# Nanobody side chains against an acyl carrier protein

A glutamate sits midway along a helix of the target, a polyketide biosynthesis acyl carrier protein from Actinomycetes, with valines on one side and a serine, a leucine and a histidine on the other. The binder is a nanobody (VHH) of 114 residues, numbered sequentially along its chain rather than by an antibody scheme. All structures here are models, and every outcome is a prediction drawn from them, not a measurement.

Target sequence: MNQVEQAVRAAIVEILPDLPAAEITRDKSLRDLGADSVDRVEIISLLLHRLERAEPISNFAHIPDIGALIEHLSRGNS

Starting nanobody: QVQLQESGGGLVQAGGSLRLSCAASGSISNIKIAGWYRQAPGKQREFVAISTPRIIRYAGSVKGRFTISRDNAKNTVYLQMNSLEPEDTAVYYCNVLDGEQFYWGQGTQVTVSA

In the starting model, the binder's CDR2 lies along the helix. T52 hydrogen-bonds to the glutamate, target E42, and R54 forms salt bridges with target D39 and E42, while I55 and R57 reach toward target L46 and H49. CDR1 covers target V38 and V41. CDR3 meets target S37, R40, V41 and I57, and framework Y37 rests on target P56.

All swaps are in the binder. Each variant is built on the running best and compared with it, beginning with the starting design.

## I33F/F102M

The double swap I33F/F102M is predicted to be damaging. In CDR1, I33 touches target V38 and V41, whereas F33 trades V38 for target I57. In CDR3, M102 keeps target I57 but gives up the phenylalanine's contact with V41, which binder L97 now touches. The patch stays hydrophobic, so the trouble may be shape, though neither swap can be blamed alone.

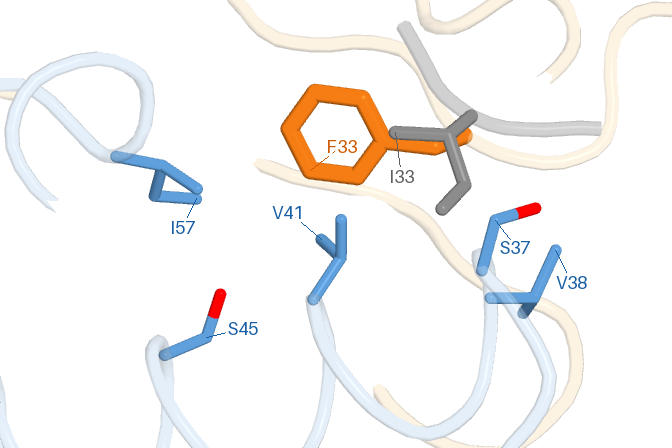
I33F beside target S37, V38, V41, S45 and I57, with the old side chain gray, the new one orange and target residues blue. Only one of the repeated predictions is pictured each time, with dashes for its possible hydrogen bonds; the discussion ignores those that don't recur across predictions.

## G99E

G99E is predicted to be tolerated. The CDR3 glycine makes a backbone hydrogen bond to target S37, while the glutamate has no lasting contact with the target. That bond appears dispensable, and the starting design remains the running best.

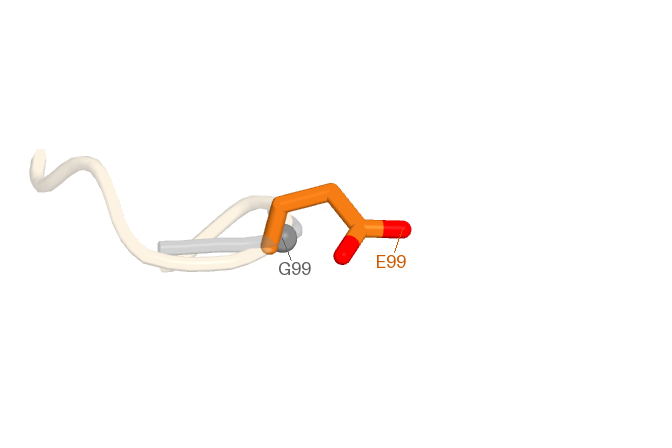
G99E, with no target residue near enough to draw.

## G99Q

With G99Q, predicted affinity holds about level. The neutral glutamine also gives up the bond to target S37. Elsewhere, binder R57 moves its hydrogen bond from target H49 to the backbone of target S45, and binder F102 leaves target V41. These shifts have little net effect, and the swap is not kept.

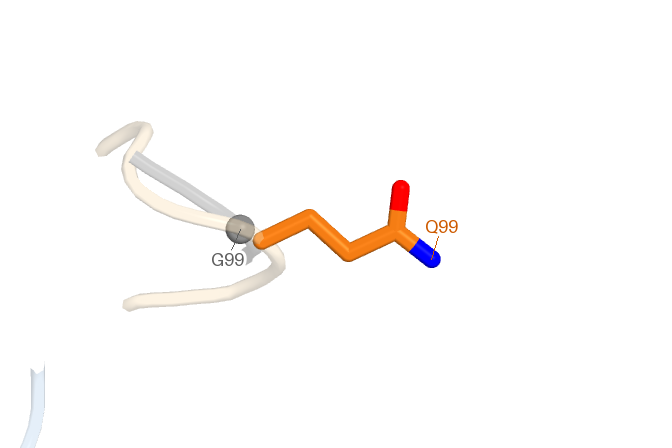
G99Q, with no target residue in drawing range.

## R57S

R57S leaves predicted affinity essentially unchanged. The CDR2 arginine lies against target L46 and H49 and hydrogen-bonds to the histidine, but the short serine only grazes H49. The arginine's contacts therefore seem to be worth little on balance. The running best stays the same.

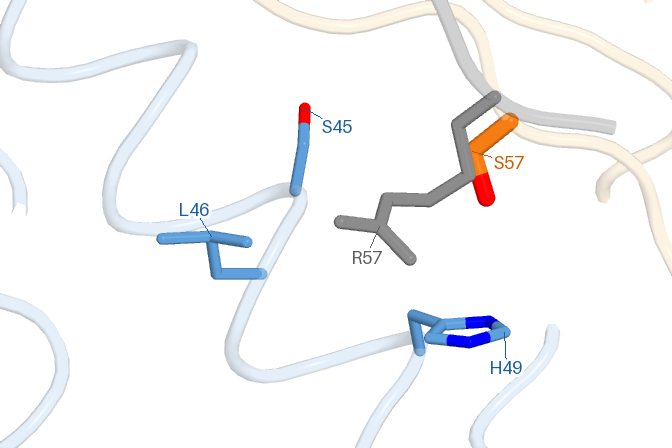
R57S near target S45, L46 and H49.

## N30I/R57D

Predicted affinity rises with N30I/R57D. Position 30, in CDR1, has no persistent target contact as either asparagine or isoleucine. D57 loses the arginine's contact with target L46 but still touches and hydrogen-bonds to target H49. A carboxylate is a reasonable partner for histidine and may suit this acidic helix no worse than expected because it meets the far end, away from target D39. The gain cannot be assigned to either swap, and both enter the running best.

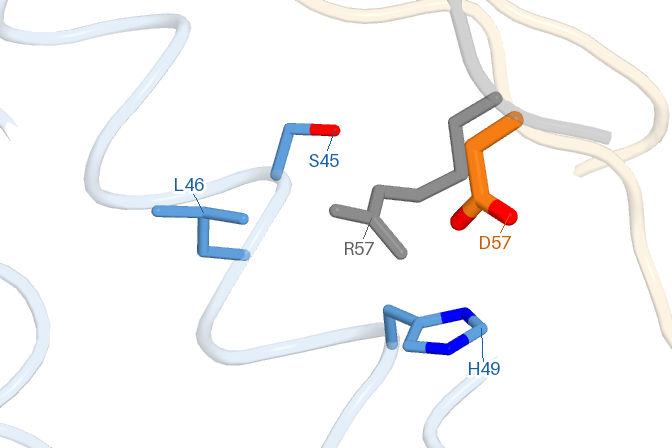
R57D near target S45, L46 and H49.

## T52N/R54H

T52N/R54H is predicted to be severely damaging, and the model finds no reliable way to dock the variant. In the running best, T52 hydrogen-bonds to target E42. R54 pairs with target D39 and E42, adds a backbone hydrogen bond to E42, and touches target I15 while bonding to its backbone. Histidine is shorter and usually neutral, so it probably cannot sustain this network, although T52N may share the blame.

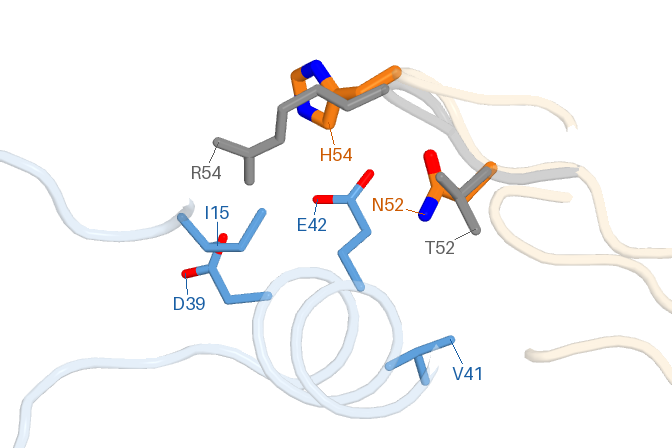
R54H and T52N laid onto the earlier design's pose, with target I15, D39, V41 and E42.

## R54K/F102A

Predicted affinity falls steeply for R54K/F102A, and no dependable complex emerges. Lysine keeps the positive charge but lacks the broad guanidinium group that lets arginine bond in several directions around target D39 and E42. Alanine removes the ring that lies on target I57 and S58. Either loss, or both, could be responsible.

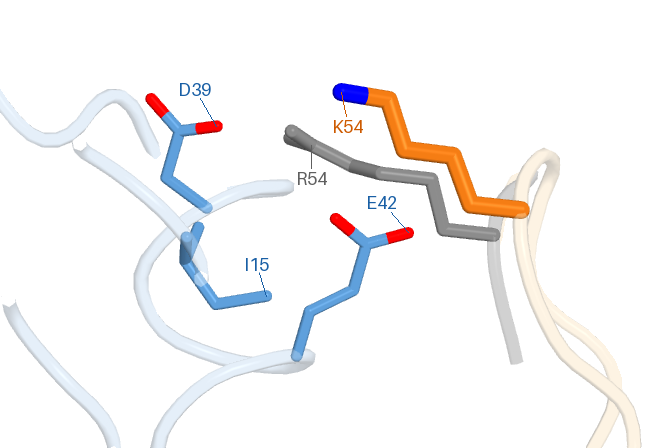
R54K laid onto the earlier design's pose, with target I15, D39 and E42.

## I33V/I55F/F102L

The triple swap I33V/I55F/F102L is predicted to be advantageous. V33 retains the contacts with target V38 and V41, and L102 those with target I57 and S58. In CDR2, F55 lies on target E42 and S45, where isoleucine touched E42 and L46. Binder L97 also gains target V38, and framework W104 gains target S58.

A broader face on the helix and two smaller hydrophobic side chains may let the surfaces settle together. All three swaps are carried forward, with their separate shares unknown.

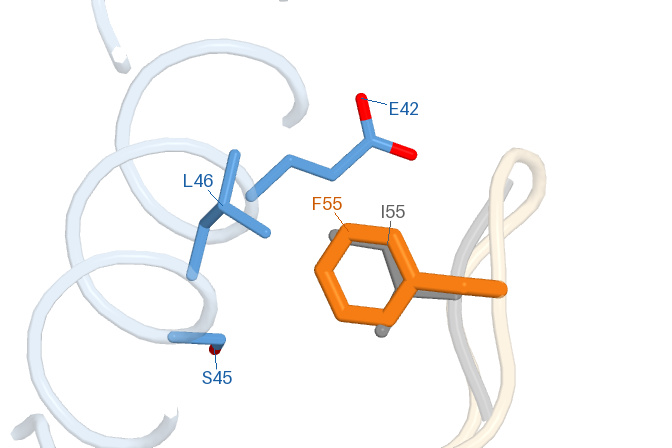
I55F against target E42, S45 and L46.

## F55N

F55N alone brings a large fall in predicted affinity. Asparagine scarcely reaches target E42, where the ring covered both E42 and S45, and binder W104 loses target P56 and S58. Although E42 and S45 are polar, this stretch of helix seems to favor a large nonpolar cover over a small polar partner.

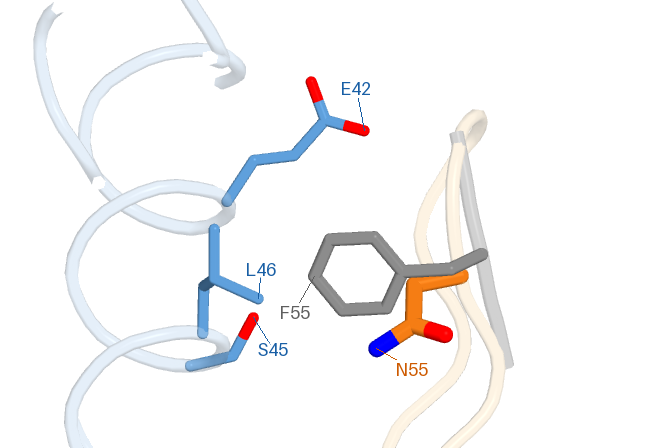
F55N beside target E42, S45 and L46.

## F55L/Q101E

F55L/Q101E is predicted to be damaging. Leucine touches target E42 and L46, as the original isoleucine did, and loses the ring's contact with target S45. CDR3 position 101 makes no steady contact before or after. The result fits a preference for an aromatic residue at 55, but the added negative charge could also matter.

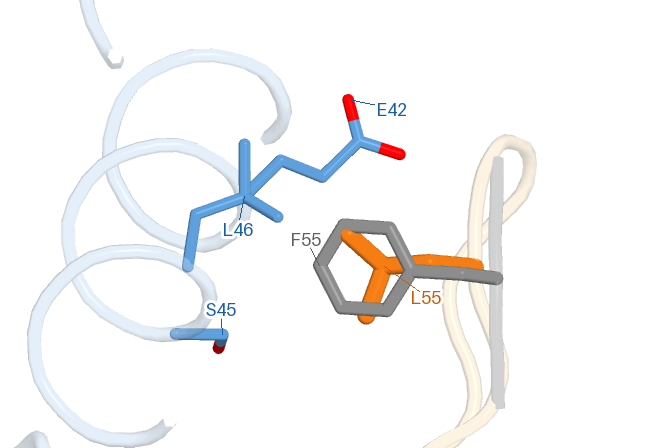
F55L beside target E42, S45 and L46.

## T52S/D57L/L102F

Together, T52S/D57L/L102F are predicted to be tolerated. Serine keeps a hydroxyl, and with it the hydrogen bond to target E42. L57 replaces the bond to target H49 with packing on S45 and H49. F102 touches target V41 and I57 in place of I57 and S58.

Nearby, binder I50 gains target S45, while V33 loses target V41 and W104 loses target S58. Gains and losses may cancel, and none of the swaps is retained.

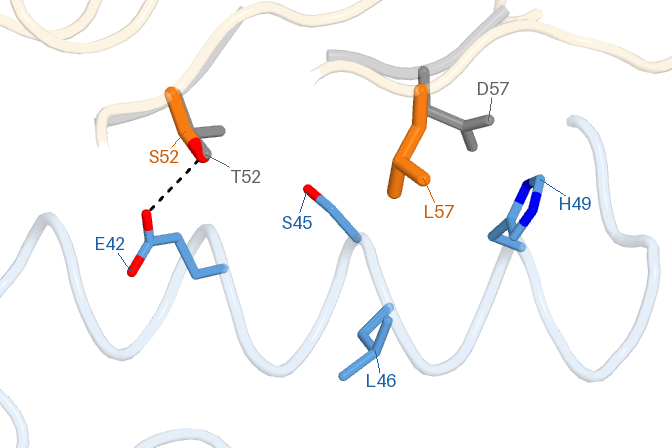
D57L and T52S with target E42, S45, L46 and H49.

## I50N

Predicted affinity falls with I50N. This CDR2 isoleucine only brushes target V41, S45 and I57, whereas asparagine makes a hydrogen bond to S45. The new bond plausibly fails to repay the cost of moving an amide out of water and into largely nonpolar surroundings.

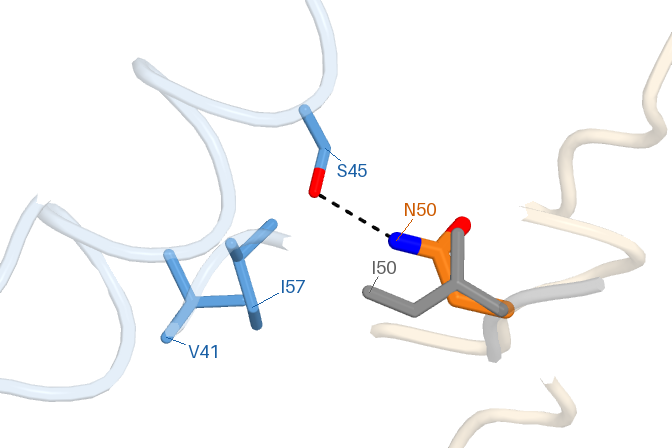
I50N among target V41, S45 and I57.

## L97K

L97K is predicted to be highly damaging, leaving the complex with no trustworthy arrangement. The CDR3 leucine sits against target S37, V38 and V41. Lysine would bring a charge onto two valines with no acidic partner among those contacts, a likely reason for the loss.

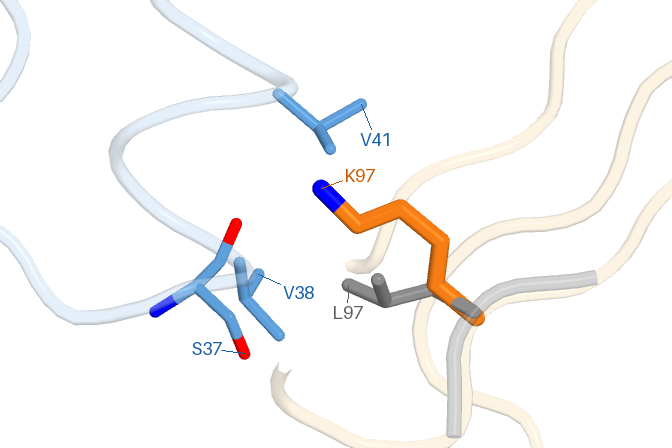
L97K laid onto the earlier design's pose, with target S37, V38 and V41.

## G99I

G99I lowers predicted affinity. The backbone hydrogen bond to target S37 survives, but binder W104 loses target P56. Since glutamate and glutamine were tolerated here on the starting design, glycine itself does not seem essential. Isoleucine's branch next to the backbone may strain the loop, though the contacts do not establish this.

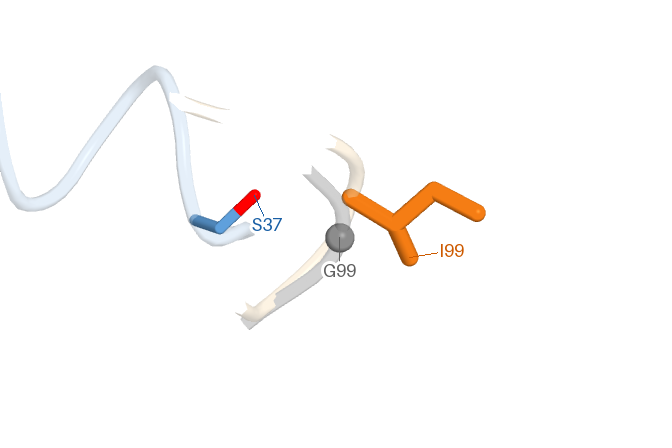
G99I next to target S37.

## D98I

For D98I, predicted affinity rises. Neither side chain at this CDR3 position holds a target contact, and binder E100 even loses a salt bridge to target R31, so the contacts do not explain the gain. Removing a negative charge near an acidic target could help, as could a change in loop shape. D98I joins the running best.

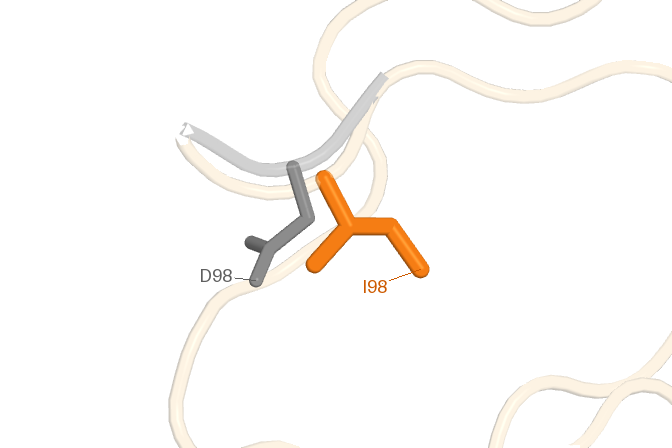
D98I, with no target residue close enough to show.

## T52H/R54V

T52H/R54V sends predicted affinity sharply down. The nanobody docks in a different position, and both residues leave target E42. H52 touches target L48 and H49 and bonds to the H49 backbone. V54 rests on target A54, without the arginine's salt bridges or its contact with target I15. Removing both polar partners of E42 probably removes what holds CDR2 in register.

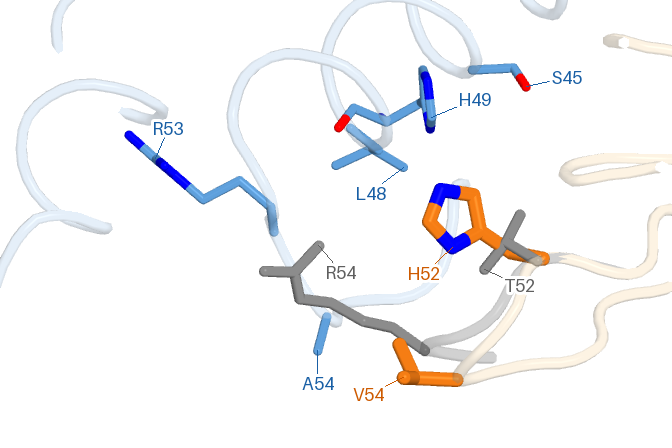
R54V and T52H, with the old binder laid onto the new pose near target S45, L48, H49, R53 and A54.

## L102N

L102N is predicted to be damaging. Leucine touches target S58, while asparagine makes no lasting contact. Binder W104 also loses S58, and the hydrogen bond to target S37 passes from the G99 backbone to E100. A bulky nonpolar residue here may help seat CDR3 and the neighboring tryptophan.

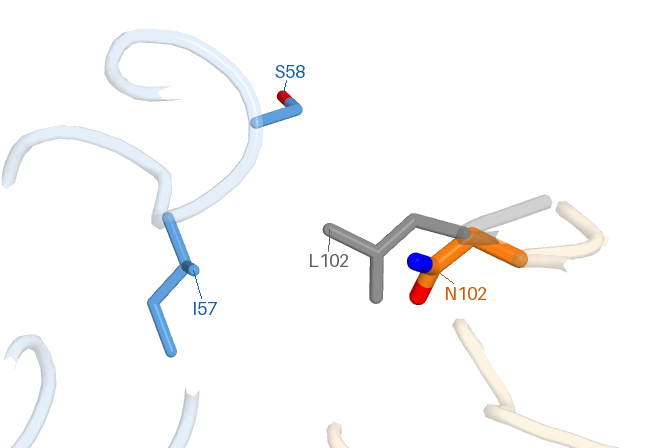
L102N near target I57 and S58.

## D57M/G99L

Predicted affinity stays about the same with D57M/G99L. Methionine gives up the hydrogen bond to target H49 and spreads over target S45, L46 and H49. L99 keeps the backbone bond to target S37. Leucine branches farther from the backbone than isoleucine and may be easier to accommodate, although the two swaps could be offsetting each other. Neither is kept.

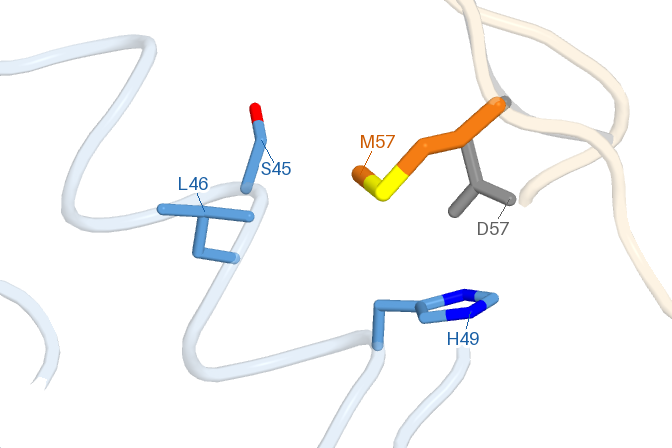
D57M along target S45, L46 and H49.

## K32Y/R54L

K32Y/R54L is predicted to be severely damaging, with no convincing docked structure. In the running best, K32 of CDR1 lies on target V38. Leucine at 54 might still touch target I15, but it cannot form salt bridges with target D39 and E42. Losing the arginine is the likelier cause, though tyrosine's effect is not separated from it.

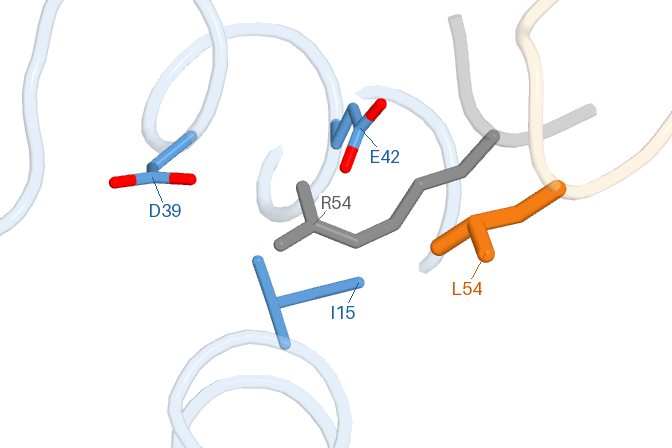
R54L laid onto the earlier design's pose, with target I15, D39 and E42.

## The overall best

The best design carries N30I/I33V/I55F/R57D/D98I/F102L. Its predicted affinity is far above that of the start, and its interface is modelled with confidence.

Final nanobody: QVQLQESGGGLVQAGGSLRLSCAASGSISIIKVAGWYRQAPGKQREFVAISTPRFIDYAGSVKGRFTISRDNAKNTVYLQMNSLEPEDTAVYYCNVLIGEQLYWGQGTQVTVSA

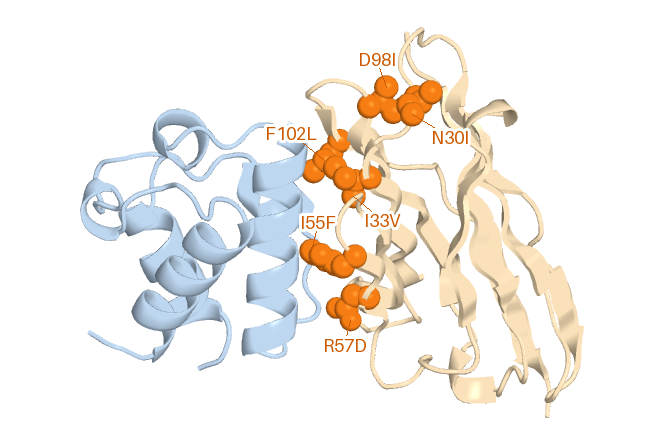
The final complex, with the target pale blue, the binder pale orange and side chains that differ from the start as orange spheres.

## What this target wants

At target D39 and E42, the predictions favor arginine at binder position 54, supported by a small hydroxyl residue, threonine or serine, at 52. Every variant lacking R54 fares far worse, even with lysine in its place, although each also carries a second swap.

Along the helix, they favor nonpolar cover: phenylalanine at 55 over target E42, S45 and L46, isoleucine at 50, and leucine at 97 with a compact residue such as valine at 33 around target V38 and V41. Leucine or phenylalanine at 102 suits the region of target I57 and S58. In the final model, framework Y37, F47 and W104 meet the target loop from A54 to P56, and binder E100 pairs with target R40, but no swap tests these contacts.

Position 57, facing target H49, accepts varied chemistry. Position 99 accepts several side chains, though isoleucine is disfavored, and 98 does better as isoleucine than as aspartate without touching the target. The predictions argue most clearly against replacing R54, putting lysine at 97, or exchanging the nonpolar residues at 50, 55 and 102 for asparagine, even where that adds a hydrogen bond.